Side-chain substitutions in a minibinder against the ribonuclease P protein component

The starting design was a helical minibinder of 86 residues that lay against the ribonuclease P protein component through its first two helices and their adjoining loops.

Target sequence: MKNFDKFSTNEEFSSVYKVGKKWHCEGVIIFYLNSYEKKIAVVASKKVGKAVVRNRSKRILRALFAKFERYLQDGKYIFVAKNEITELSFSRLEKNLKWGLKKLECFK

Starting binder sequence: SDEELRLEAIERAERVLDYVREEVHNQITRRMDRLITKVFPYVYGLADDERAFLRALRELRRLARERGLDRLAELASEVIEVLDRI

Here is the predicted structure of the unmutated complex.
């Protein structure tokens, strides 16, 4: 994630969650708030499983964000891993994320 | 089991968060907003402190009742009742 910074506080996360656009894909929820800032948070629902499973799911989503990041508009992004993610291939999750980001109008 | 109850509580707490975001966002106070900031981290795996989560929900319910936000108070109660069975 070369061009985007991590969220610093829960308040920053809360602001995106409360007023950002939300898109539900199979395996992931996307929140997006238009901003001149460039921020990314990758989190996992407790429903995904125990810490090892959640951490693996977060690593997968970070890898996918890195593939898209240079094509994305400025703004604040949250990717939430959902329980279905453990049953999806990387390719399927990538297609789901790309579609969701397109629907949220996040591509330049 | 207690783990199944915790997961149910998480699901119901997500409904609380969605309701606030979608239905009553303009009707909550700054104090209630700070309590929401303590609820969602637990729901989304950013925090593991269940006692703090439960305290925030109880206070949110109390404040919701004070402001006549009855549906919000009901949704918060549903989460609290699930956790109280643990």

The binder's first helix ran from target K46 and K47 to target Y17, K18 and K22. Its second helix covered target N10, F13, S14 and Y17, and the following loop reached target V43 and K46. All structures and binding outcomes described here were computed from modelled interfaces, and none was measured.

The first design carried R21W+T37N+F40M. Binder R21 had hydrogen-bonded to the backbone of target Y17 and G20, T37 to target S14, and F40 had rested on target F13 and S14. The design was a poorer predicted binder than the start. It could not be placed reliably on the target, and no one substitution could be blamed.

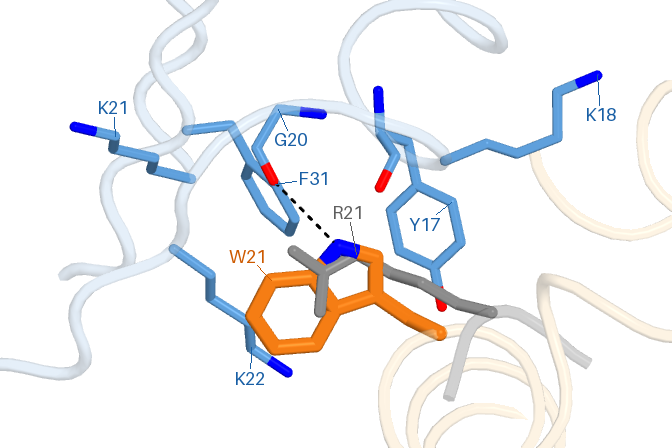
R21W near target Y17, K18, G20 and K22, with the old side chain gray, the new one orange and target residues blue. Only one of the repeated predictions is pictured each time, with dashes for its possible hydrogen bonds; the text follows the consensus of the predictions, so the two can differ.

L46E, again made on the starting design, replaced a loop leucine that lay against target F13 and V43. Predicted affinity was about the same. The glutamate formed a salt bridge with target K58, which may have offset the lost hydrophobic contact.

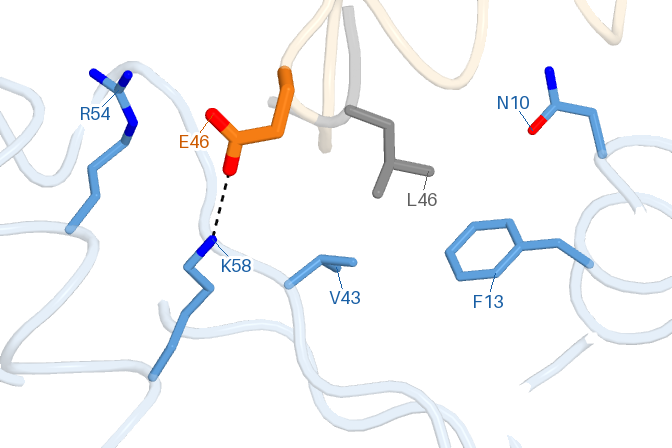
L46E with target F13, V43 and K58.

T37D alone changed the threonine that touched target N10 and bonded to target S14. This design also ranked level with the start, which remained the running best. The aspartate kept the hydrogen bond and paired with target K18, but binder H25 lost contact with that lysine.

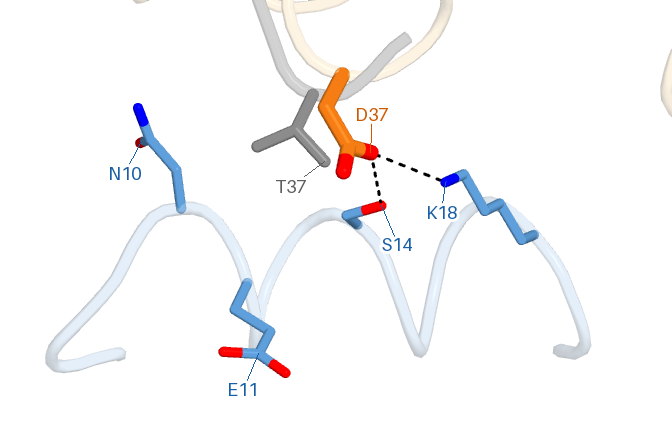
T37D with target N10, S14 and K18.

T37D+P41F+L46E combined those two substitutions with replacement of a proline that touched target N10. Predicted affinity rose, and the design became the running best. Binder F41 reached target F13 as well as N10, D37 bonded to target S14, Y17 and K18, and E46 again paired with target K58. Added aromatic packing was a plausible cause, but P41F was never tried alone and may have needed the two acids.

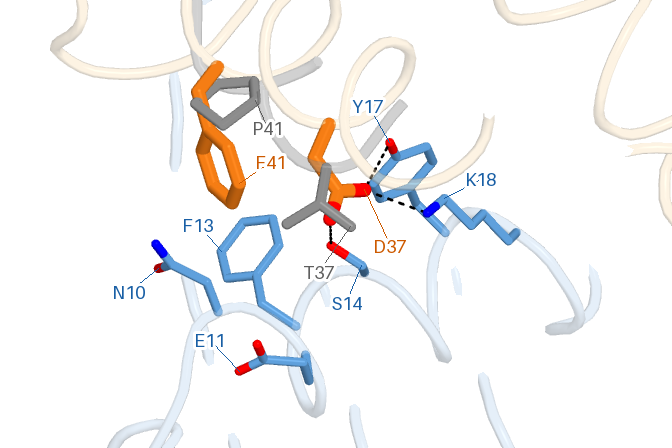
T37D and P41F with target N10, F13, S14, Y17 and K18.

On this background, D37F removed the aspartate's bonds to target S14, Y17 and K18. The predicted binding scarcely changed, and D37 was retained. The phenylalanine lay against target N10 and F13, suggesting that this position could trade polar bonds for nonpolar contact.

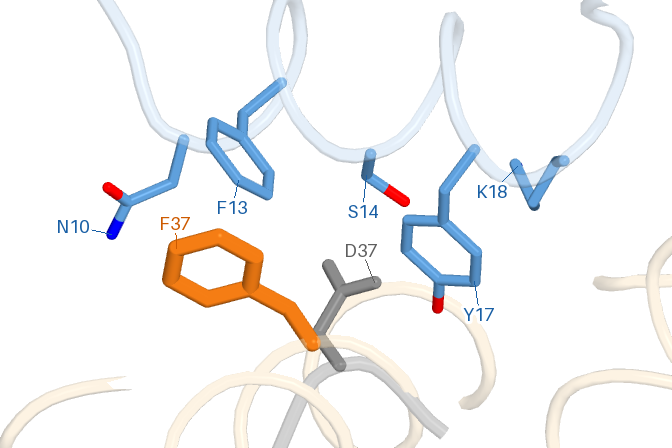
D37F with target N10, F13, S14, Y17 and K18.

R21G removed a side chain that lay along target K18, K22 and F31 and bonded to the backbone of target G20. The design was predicted to bind more weakly, and no dependable binding arrangement emerged. The arginine probably helped anchor the first helix, although glycine could also have destabilized the helix itself.

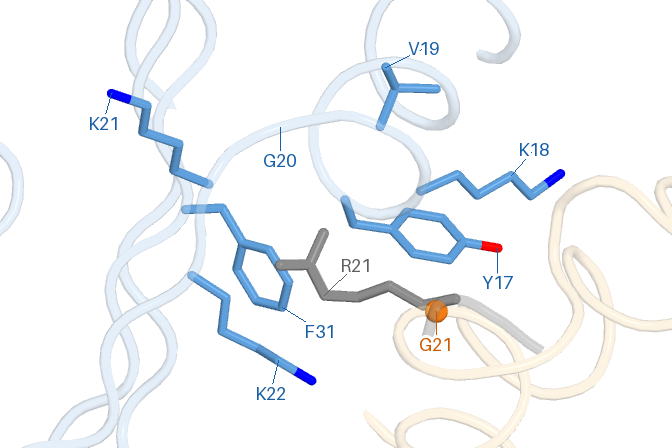
R21G with target K18, G20, K22 and F31.

L7Y+E11A+F41H altered two binder residues near target K47, of which E11 only grazed it, and the ring that contacted target N10 and F13. This design ranked lower than the running best. Binder Y7 still met target K47, while H41 kept only target F13. The smaller, more polar ring may have covered this patch less well, though its effect was not isolated.

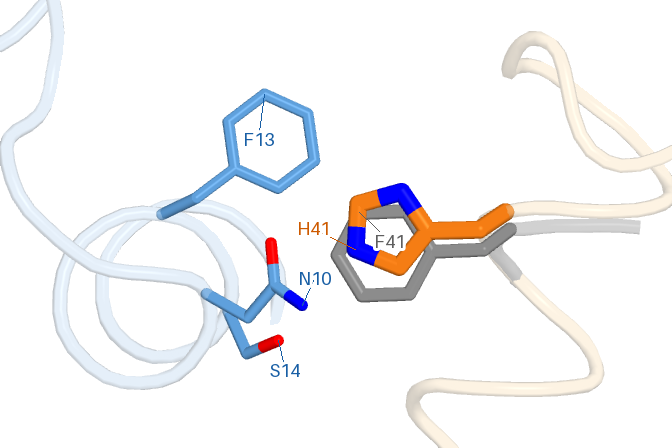
F41H with target N10, F13 and S14.

F40Y added a hydroxyl to the ring that sat against target F13 and Y17. The result was a far better predicted binder and the new running best. Binder Y40 lay against target Y17 and K18, binder F41 and Y44 gained contact with target Y17, and Y44 also reached target I29. No hydrogen bond from the new hydroxyl was evident, so the gain may have come from the three rings settling together around the target tyrosine.

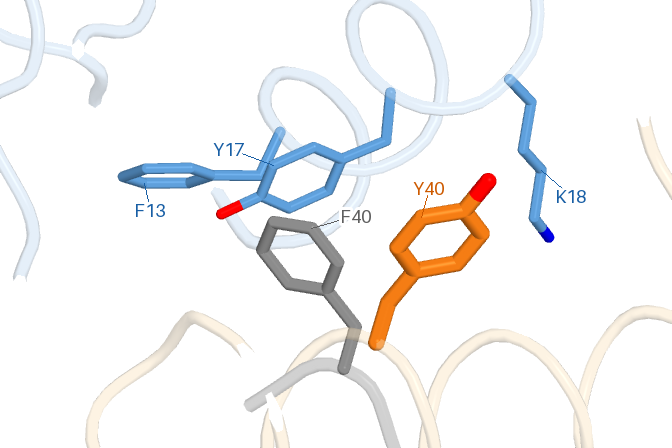
F40Y with target F13, Y17 and K18.

Next came D37E+G45Y+A47D. Binder D37 had bonded to target S14 and K18, and loop residues G45 and A47 had both made backbone hydrogen bonds with target K46. Predicted affinity fell sharply, and the model found no convincing placement. A bulky residue in place of glycine could have distorted the loop, but the other substitutions may also have contributed.

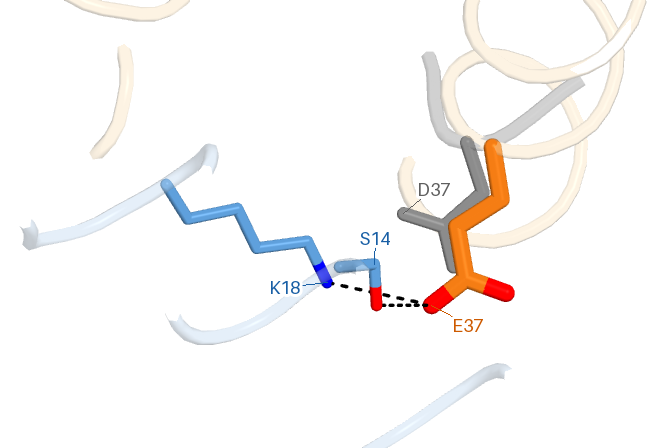
D37E with target S14 and K18.

R21S+D33E+D48W changed the binder arginine bonded to the backbone of target Y17 and G20, the aspartate paired with target K18, and a loop aspartate at the fringe of target K46. By the model, this design was much less likely to bind. Neither S21 nor E33 held a stable contact, and W48 only brushed target K47. The binder shifted on the target, perhaps because two neighboring polar anchors had gone at once.

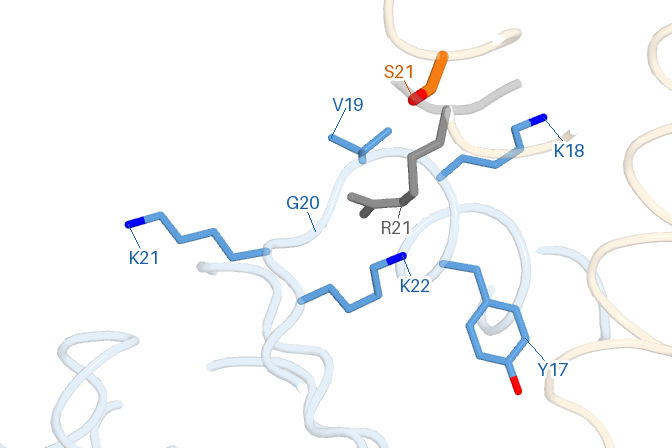
R21S with target Y17, K18, G20 and K22.

E14K+D18L+D33I replaced three binder acids that formed salt bridges with target K47, K22 and K18, respectively. It ranked far below the running best, and its position on the target was uncertain. Removing three negative charges and adding a positive one probably made a poor match for this lysine-rich surface.

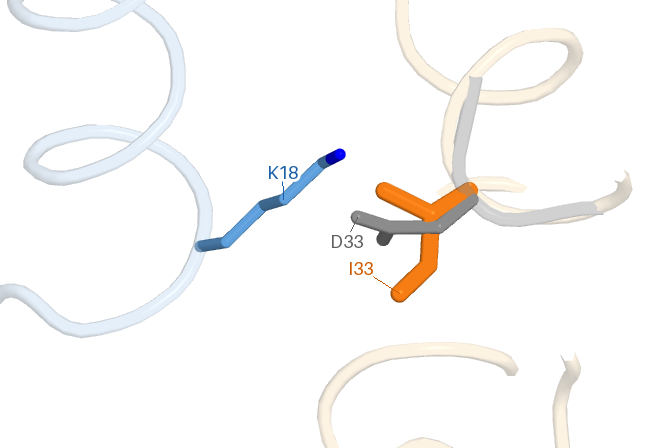
D33I beside target K18, with the variant superimposed on the earlier design's pose.

In I10V+D37E+A47P, the binder isoleucine had rested on target K46 and K47, the aspartate had bonded to target S14 and K18, and the alanine had made a backbone bond with target K46. The design was predicted to bind far more weakly. V10 kept both contacts, but E37 lost the salt bridge. P47 touched target K46 and R54, while binder Y42, V43 and G45 lost their backbone bonds to K46. Proline may have disturbed the loop, although D37E was common to this design and the earlier one that altered the loop.

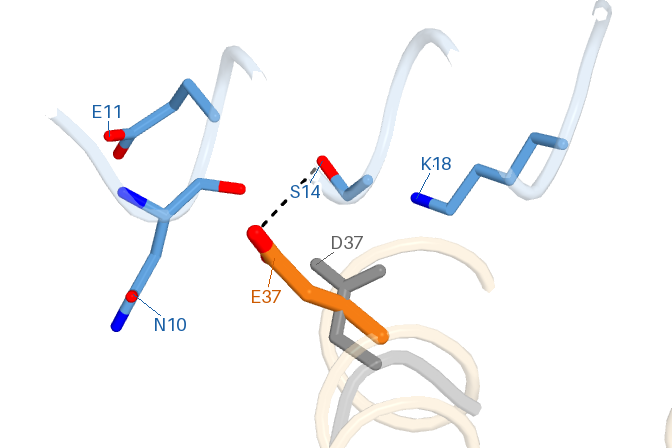
D37E with target N10, S14 and K18.

L7H+R21L+D33F changed the binder leucine against target K47, the arginine bonded to the target backbone, and the aspartate paired with target K18. This was a much poorer predicted binder, with no trustworthy docked structure. Leucine and phenylalanine side chains could not reproduce the polar bonds they replaced, which offered a likely explanation.

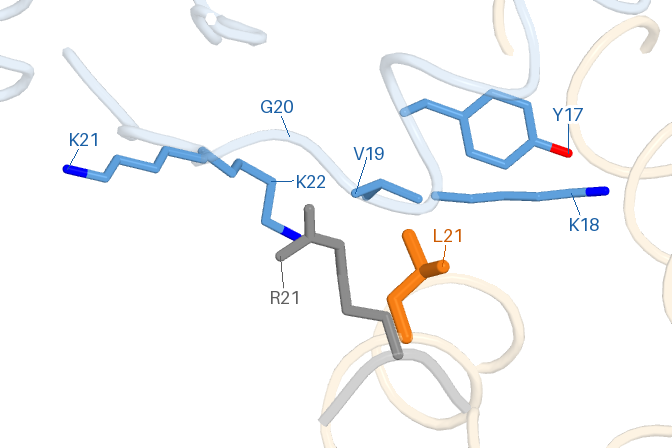
R21L with target Y17, K18, G20 and K22.

I10D put an acid in place of the isoleucine lying against target K46 and K47. The design was predicted to bind more tightly and became the running best. Binder D10 formed a salt bridge with target K47, which lost its pairing with binder E14 and gained backbone hydrogen bonds with binder Y42 and V43. Binder Y44 also bonded to target K22. The short carboxylate seemed to hold K47 where the end of the second helix could engage it.

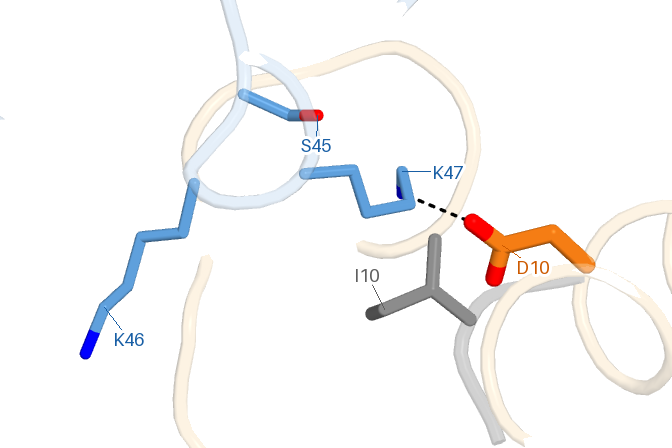
I10D with target S45, K46 and K47.

D10E+Y40I+L54R lengthened the acid paired with target K47, replaced the ring against target Y17 and K18, and changed a third-helix leucine with no lasting target contact. Predicted affinity fell. Binder E10 kept the salt bridge, I40 touched the same two residues, and binder R54 stayed clear of the target. However, binder F41 lost contact with target Y17 and binder Y42 lost its bond to target K47, so either interface substitution could have loosened the fit.

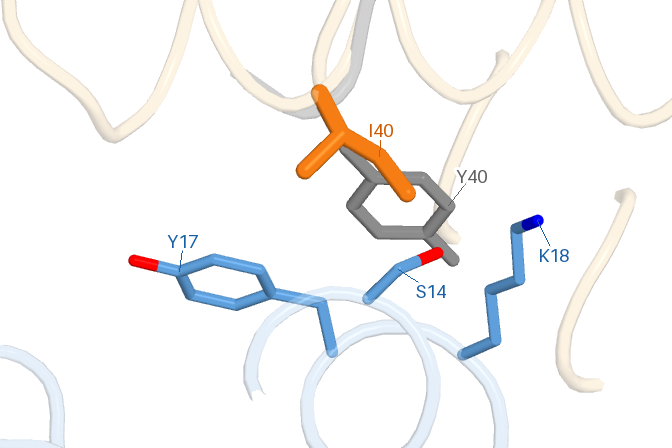
Y40I with target S14, Y17 and K18.

Y40L changed only the tyrosine against target Y17 and K18. It ranked far lower than the running best. The leucine touched both residues and target S14, but binder R21 moved close to the like-charged target K22, and binder Y42 lost its bond to target K47. Leucine probably could not supply the broad, flat surface of the ring, although the contacts did not explain why it fared worse than the design containing isoleucine.

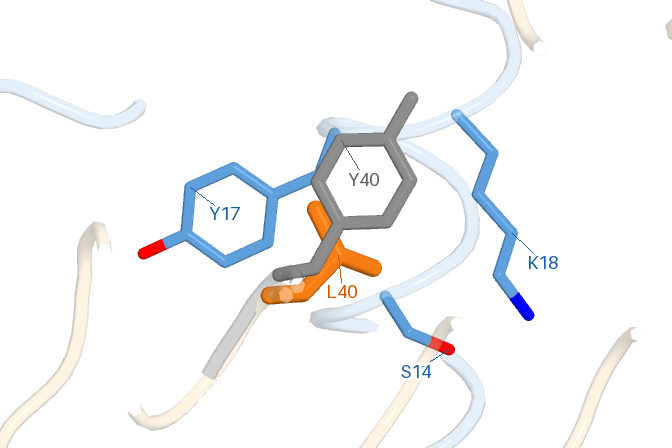
Y40L with target S14, Y17 and K18.

The best design overall carried I10D+T37D+F40Y+P41F+L46E. It was a far better predicted binder than the start, and its interface was modelled with confidence.

Final binder sequence: SDEELRLEADERAERVLDYVREEVHNQITRRMDRLIDKVYFYVYGEADDERAFLRALRELRRLARERGLDRLAELASEVIEVLDRI

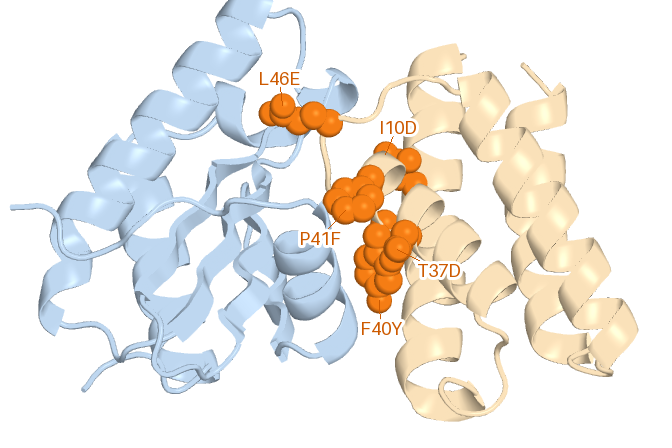
The final complex, with the target pale blue, the binder pale orange and the side chains that differ from the start shown as orange spheres.

The predictions favored an aromatic center surrounded by acids. Binder Y40, F41 and Y44 gathered around target Y17, with F41 extending to target N10 and F13, and Y44 to target I29, F31 and V80. The clearest preference was at binder position 40, where tyrosine far outranked both phenylalanine and leucine. Around this center, binder D10 paired with target K47, D18 with K22, D33 and D37 with K18, E46 with K58, and D48 with K46. Of these, only D10 gave a predicted gain when introduced alone, while position 37 also tolerated threonine or phenylalanine and position 46 leucine.

The predictions also favored keeping arginine at binder position 21, where it bonded to the target backbone, since every design lacking it ranked lower. They argued against an aliphatic side chain at position 40 and, on the weaker evidence of combined substitutions, against stripping acids from the face that met the lysines or placing bulky residues or proline in the loop at binder positions 45 and 47.